# Side-chain swaps in a minibinder against an archaeal single-stranded DNA-binding protein

The target was a single-stranded DNA-binding protein from Archaea.

Target sequence: MKKNKQEYETNETLVVVEERVGNTPEKKFRAGAVSATVWANRGQNQQGEPTEYKTISLERNYTDKEGKWQSTNSFRVNDLPKAKLVLEKAYEFLVLSA

Starting binder sequence: SDAEIEAVLDAFNRVIQALVDFLIEYERDVAAGEESGKGLSRAEAARRFKQLIRRLDELMAMLEALMQ

Folding the sequences together gives this model.
């Protein structure tokens, strides 16, 4: 995977990101380590016409014992208000985009 | 007790999953409803969203009470 270059740019504003085939992040909402991501996907309506639909993911990022960043769908008590907040933001985004 | 706290956390996670599922269905239902007249109305969607959010608030309040 040639395009893990973002991590080397910690000291600079320039980031090299390769576009991927498939799901594309449309919007991300963060509150501390908790984030909700709205993904753009392709589908078809009932008439068979191409459509775009969205999916939502919610995750928490943390550092493991070796200090490396990991993600999880498991939330601690202190993360609960943040999870609620980012999902509220995702909902507002969907309503306003409709 | 620890068992009660765990039960409330499990309930919270279930509501979180229901909320994520609702958001996915909202986008799909709105697009389909505008095209075909089928799907969830925007007023019904708003009510369901508020209900899910209210449930999260209730569970957080229960956790705070249990953890004192």
């Amino acid at each position: 995977m040639k395009k893990n270059k973002q991590e080397y740019e910690t000291n600079e504003t320039l980031v090299v990101v390769e576009e991927r085939v498939g799901n594309t992040p449309e919007k991300k909402f963060r509150a501390g380590a908790v984030s909700a991501t709205v993904w753009a996907n392709r589908g078809q309506n009932q008439q068979g016409e191409p459509t775009e639909y969205k999916t939502i993911s919610l995750e928490r990022n943390y550092t493991d014992k070796e200090g490396k960043w990991q993600s999880t769908n498991s939330f601690r008590v202190n993360d609960l208000p943040k999870a609620k907040l980012v999902l509220e933001k995702a909902y507002e985004f969907l309503v306003l985009s409709a | 007790s620890d068992a009660e706290i765990e039960a409330v956390l499990d309930a919270f996670n279930r509501v979180i999953q229901a909320l994520v599922d609702f958001l996915i269905e909202y986008e799909r239902d709105v697009a389909a409803g505008e095209e075909s007249g089928k799907g969830l109305s925007r007023a019904e969607a708003a009510r369901r969203f508020k209900q899910l959010i209210r449930r999260l608030d209730e569970l957080m309040a229960m956790l705070e009470a249990l953890m004192q």

All structures here were generated by a model, and the effects on binding were predicted from them rather than measured.

## I24N

The binder's Ile24, on helix 1, lay against Thr55 and Ile56 in a target strand and was swapped for asparagine. The mutant was a better predicted binder than the starting design and became the current lead.

Asn24 kept both neighbours and added a hydrogen bond to the backbone of target Ile56. An amide can pair with exposed backbone groups as isoleucine cannot, which probably helped. The binder also shifted, bringing its Leu9 against target Leu80, its Ile16 against target Phe75, and its Asn13 into a hydrogen bond with the Phe75 backbone, so the benefit may have been spread along the helix.

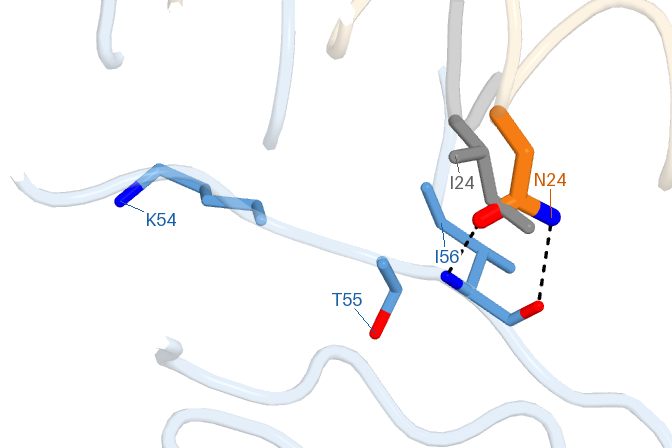
The I24N swap, with the old side chain in gray, the new one in orange, and target Lys54, Thr55 and Ile56 in blue. Dashes in these pictures mark polar contacts in a single prediction; only those that persist from model to model count as bonds in the text.

## L9M

Methionine replaced the binder's Leu9, which touched target Val77 and Leu80 from helix 1. Predicted binding was about the same, and the current lead was kept. Met9 held those contacts and also reached target Arg76, but the extra reach of this flexible side chain apparently added little.

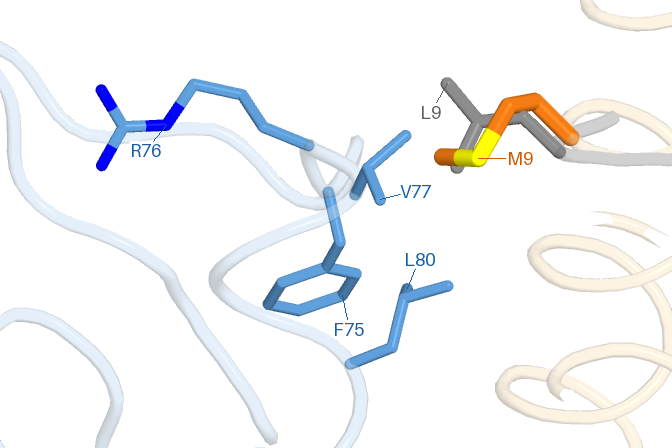
L9M beside target Phe75, Arg76, Val77 and Leu80.

## M60F

On helix 2, binder Met60 rested against Leu80 and Pro81 of the target helix. Swapping it for phenylalanine gave neither a better nor a poorer predicted binder, so methionine stayed. The ring met the same residues, suggesting that either hydrophobic side chain covered this patch adequately.

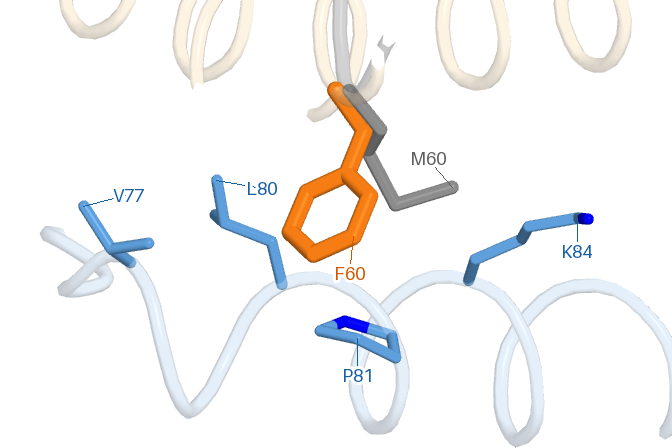
M60F with target Val77, Leu80, Pro81 and Lys84.

## R42I

Binder Arg42, on helix 2, only grazed Val95 and Ala98 at the target's C-terminal end and was changed to isoleucine. The mutant was level with the current lead as a predicted binder and was set aside. Ile42 had no lasting contact with the target, but there was probably little to lose at this position in this design.

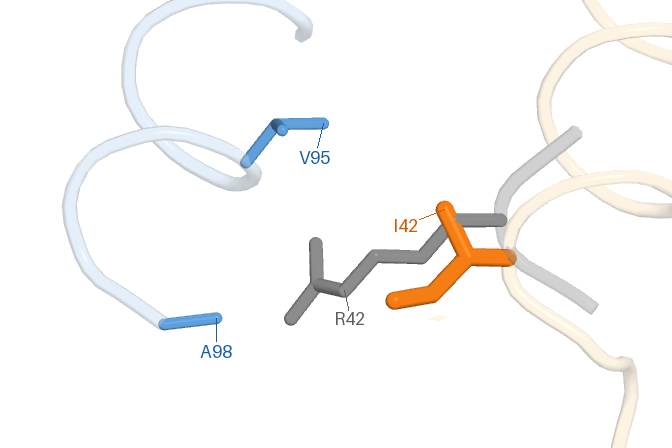
R42I near target Val95 and Ala98.

## A46I

Isoleucine replaced Ala46 on the binder's helix 2, where the methyl group had brushed target Tyr91. This made a better predicted binder, and the current lead now carried both I24N and A46I.

Ile46 also made only slight contact with Tyr91, so the local contacts did not explain the gain. Elsewhere, binder Ile16 met target Leu58, binder Val20 met target Leu87, and binder Gln17 formed a hydrogen bond to target Asn73. Binder Leu23 drew away from target Ile56 and Leu94, and binder Leu56 from target Lys84. The larger side chain may have altered how the helices sat on the target.

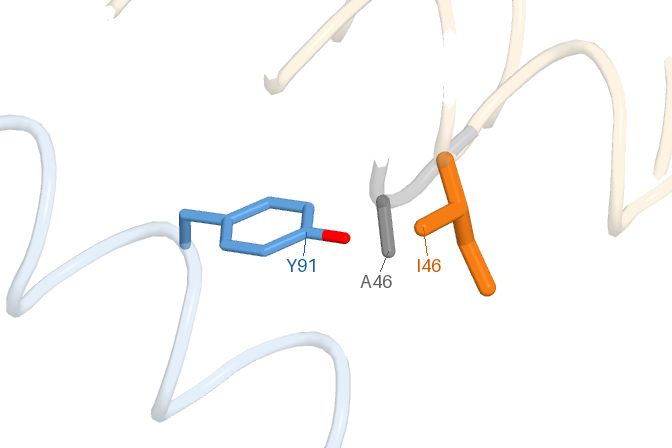
A46I beside target Tyr91.

## F12A

The binder's Phe12, on helix 1, leaned on target Leu80 and was cut back to alanine. The mutant proved a better predicted binder and took over as the current lead, with I24N, A46I and F12A.

Ala12 still touched Leu80. Binder Asn13 moved its side-chain contact from target Ser74 to Phe75, and binder Leu23 and Asn24 closed on target Ile56, while binder Ile16 lost target Leu58 and Ala83. The ring may have been bulkier than the site needed, with its removal letting helix 1 settle more favorably.

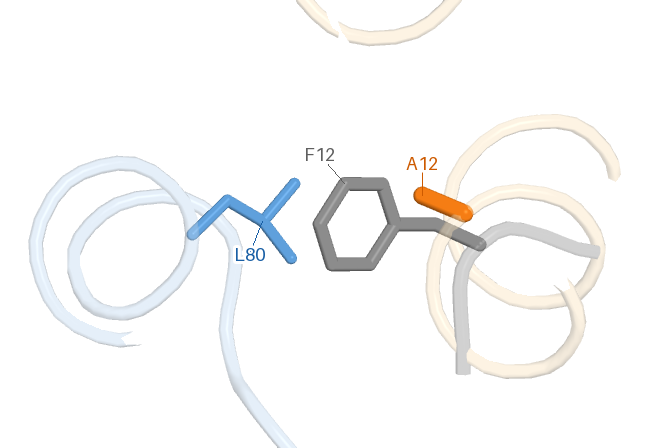
F12A next to target Leu80.

## N24D

Binder Asn24, which touched target Ile56 and hydrogen-bonded to its backbone, was swapped for aspartate. The result was a poorer predicted binder than the current lead, so asparagine was retained.

Asp24 still had a hydrogen bond to the Ile56 backbone but now lay against target Thr55. Binder Tyr26 and Arg42 lost their links to target Val95, and binder Ala31 left target Tyr53. Aspartate resembles asparagine in shape, but it is charged and lacks the amide's hydrogen-bond donor. Partly burying that charge was a plausible cost.

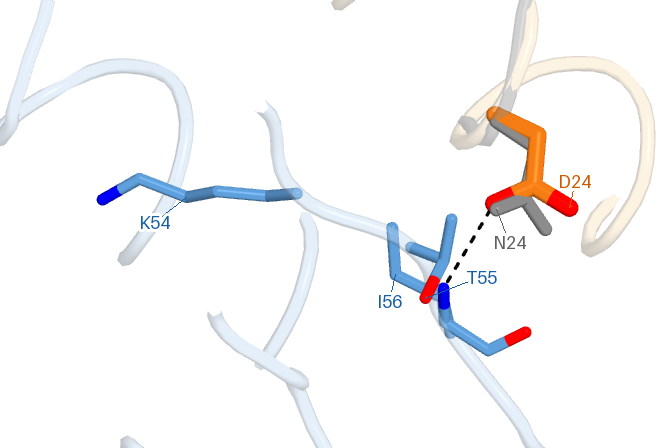
N24D with target Lys54, Thr55 and Ile56.

## E6Q

Glu6, early in the binder's helix 1, had no persistent target contact and was changed to glutamine. The mutant was a comparable predicted binder and was not carried forward. Gln6 also stayed clear of the target, which was probably why removing the charge mattered so little.

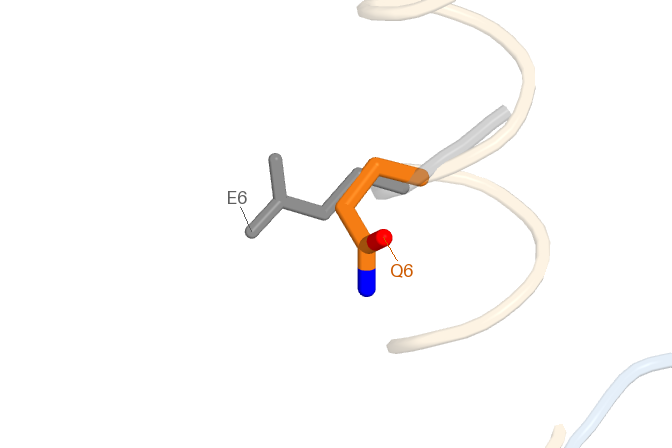
E6Q on the binder, with no target residue close enough to be drawn.

## L56V

Valine replaced the binder's Leu56, a helix 2 residue that lay against target Lys84. Predicted binding hardly moved, and the current lead stood. The shorter Val56 no longer held any target contact, while binder Val20 picked up target Leu87. Either the lost contact was minor or the new one offset it.

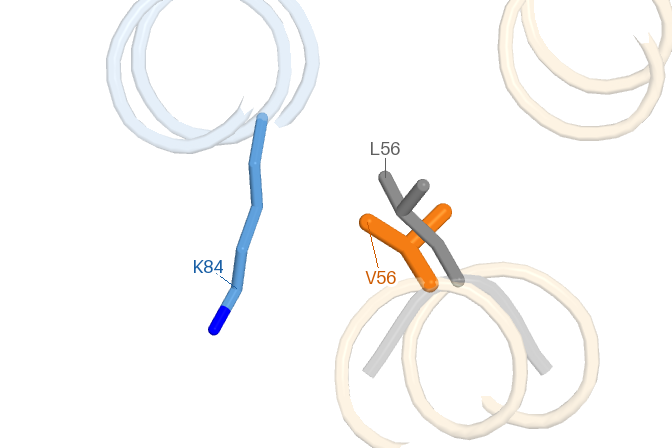
L56V near target Lys84.

## M60F with A46I and F12A present

Binder Met60 still touched target Leu80 and Pro81 when the phenylalanine swap was repeated on the current lead. Again the mutant was a similar predicted binder and was left behind. This time Phe60 also reached target Lys84, and binder Val20 met target Leu87. Wider coverage of this stretch of the target helix seemed to bring no net advantage.

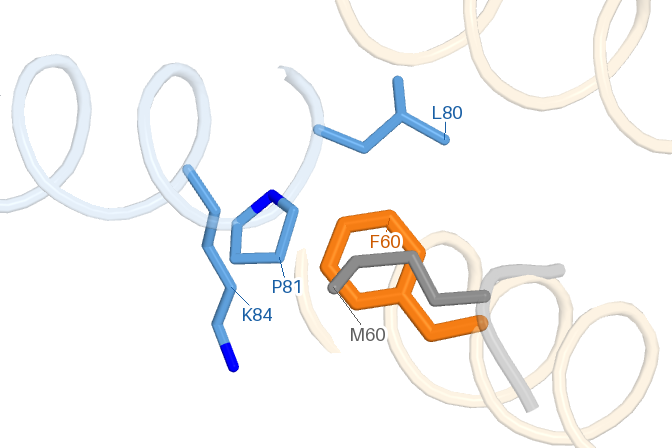
M60F beside target Leu80, Pro81 and Lys84.

## L23F

The binder's Leu23, on helix 1, sat among Ile56 of the target strand and Tyr91 and Leu94 of the target helix. With phenylalanine in its place, the mutant was a poorer predicted binder and was dropped.

Phe23 kept those neighbours and added target Val95. However, binder Asn24 slid from target Ile56 toward Thr55, and binder Glu27 lost target Leu94. The rigid ring probably crowded a space that leucine fitted, disturbing nearby residues even as it touched more of the target.

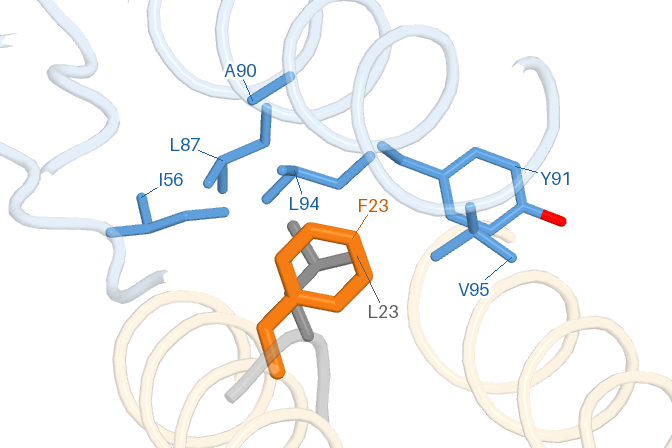
L23F among target Ile56, Leu87, Ala90, Tyr91, Leu94 and Val95.

## N13F

Binder Asn13, on helix 1, touched Phe75 in a target loop and hydrogen-bonded to its backbone. It was swapped for phenylalanine. A poorer predicted binder resulted, and the current lead was unchanged.

Phe13 lay against target Phe75, Arg76 and Leu80, but its side chain could not form the hydrogen bond. Binder Ile16 also moved off Phe75 toward target Ala83 and Leu87. The added hydrophobic surface apparently failed to replace a polar contact that may have positioned the helix against the loop.

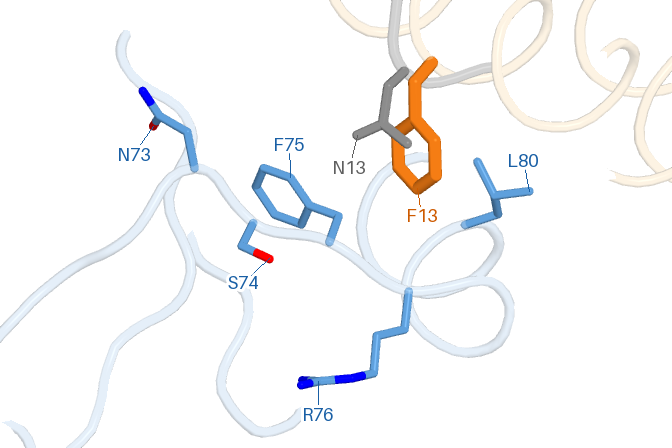
N13F with target Asn73, Ser74, Phe75, Arg76 and Leu80.

## L9V

Binder Leu9, now touching target Arg76, Val77 and Leu80, was shortened to valine. As a predicted binder the mutant roughly matched the current lead, which was kept. Val9 only skimmed target Phe75 and Val77. Together with the methionine result, this suggested that side-chain length mattered little here.

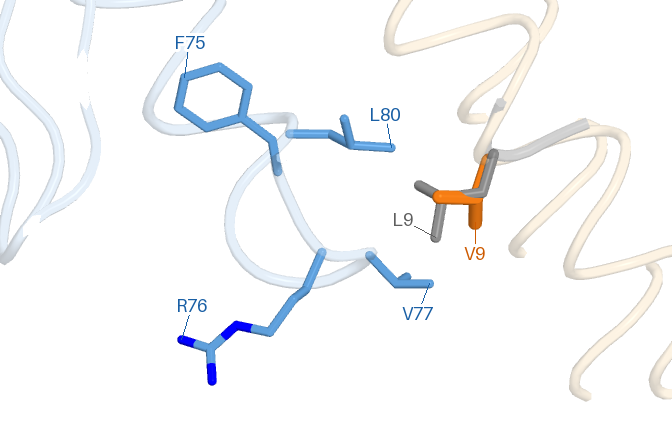
L9V near target Phe75, Arg76, Val77 and Leu80.

## F49V

On helix 2, the binder's Phe49 lay across target Glu88 and Tyr91 and was replaced by valine. This left predicted binding much as it was, and the swap was not adopted. Val49 kept Tyr91 but lost Glu88, while binder Val20 gained target Leu87. A smaller hydrophobic group seemed sufficient beside the tyrosine.

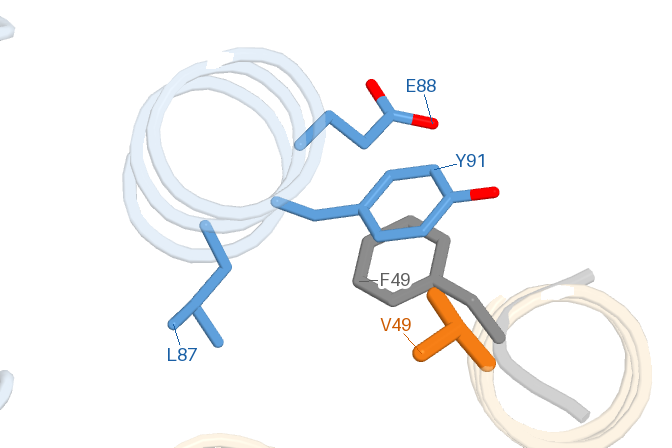
F49V with target Leu87, Glu88 and Tyr91.

## L19I

Binder Leu19, which touched target Leu87 from helix 1, was swapped for its isomer isoleucine. The mutant was no better or poorer a predicted binder, so leucine remained. Ile19 met the same target residue, and the contact appeared indifferent to where the side chain branched.

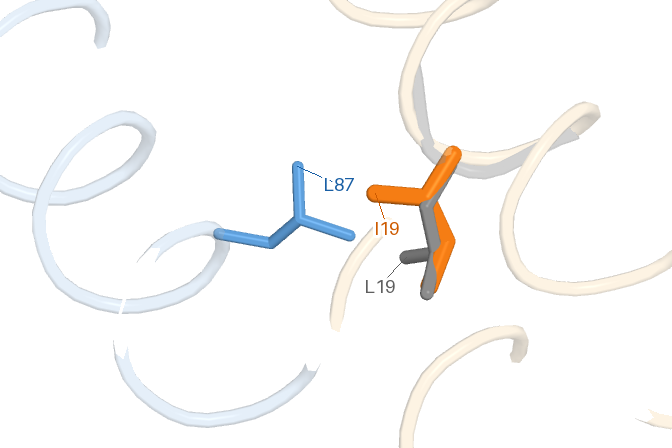
L19I beside target Leu87.

## I16V

Valine took the place of binder Ile16, which rested on target Phe75 from helix 1. The mutant and the current lead were about equal as predicted binders, and the lead stayed. Val16 still reached Phe75, so the extra carbon of isoleucine was probably dispensable. Elsewhere, binder Val20 and Glu35 met target Leu87 and Asn45, respectively, and binder Ala31 left target Tyr53.

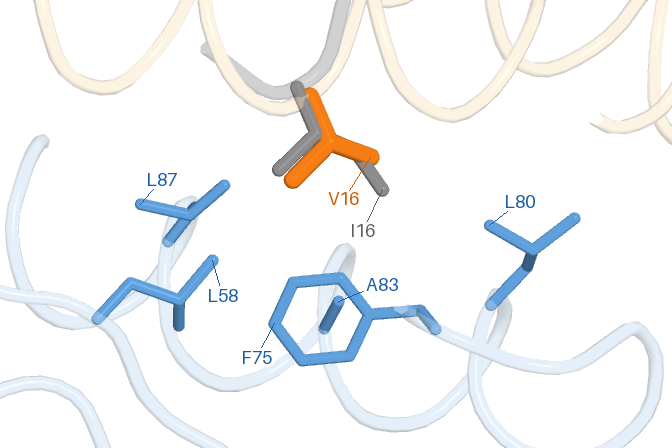
I16V among target Leu58, Phe75, Leu80, Ala83 and Leu87.

## E27Q

The binder's Glu27, on helix 1, touched target Lys54, Ile56 and Leu94 and was changed to glutamine. Predicted binding was essentially unchanged, and the swap was not kept. Gln27 retained Lys54 and Leu94, lost Ile56, and formed a hydrogen bond to the Leu94 backbone. That bond may only have balanced the lost contact and the removal of a negative charge near the lysine.

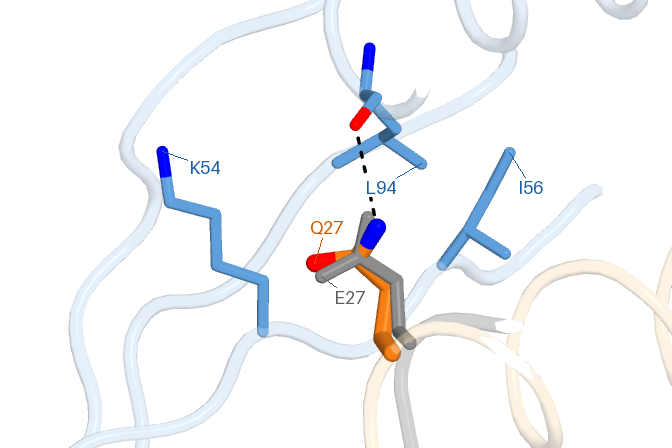
E27Q with target Lys54, Ile56 and Leu94.

## The design with F12A, I24N and A46I

The best design in the series carried F12A, I24N and A46I. It was a far better predicted binder than the starting design, and its interface was modelled with confidence.

Final binder sequence: SDAEIEAVLDAANRVIQALVDFLNEYERDVAAGEESGKGLSRAEAIRRFKQLIRRLDELMAMLEALMQ

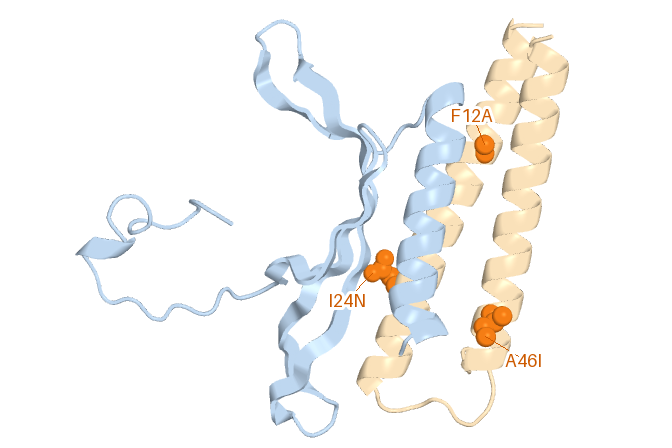
The whole final complex, with the target in pale blue, the binder in pale orange, and the side chains changed by F12A, I24N and A46I as orange spheres.

## What this target wants from a binder

The predictions favored a largely hydrophobic face with neutral polar groups placed against exposed target backbone. The clearest preferences were on binder helix 1: asparagine at 13 for the backbone of target Phe75, asparagine at 24 for the backbone of target Ile56, a small side chain at 12 facing target Leu80, and leucine at 23 between the target's strand and helix.

On helix 2, isoleucine was favored over alanine at 46, though the reason remained uncertain. In the final model, binder Ile46 touched target Leu96, and binder Arg42 hydrogen-bonded to the backbone of target Val95, Leu96 and Ala98. Arg42 had been swapped only before it made those bonds, and the salt bridge from binder Asp57 to target Lys84 was never tested. Binder positions 9, 16, 19, 49, 56 and 60 accepted the other hydrophobic side chains tried, and 6 and 27 accepted glutamine.

The predictions disfavored phenylalanine at binder positions 12, 13 and 23, and both isoleucine and aspartate at 24. Touching more of the target was not enough to improve predicted binding. The models favored modest side chains along helix 1, with its amides paired to the target backbone.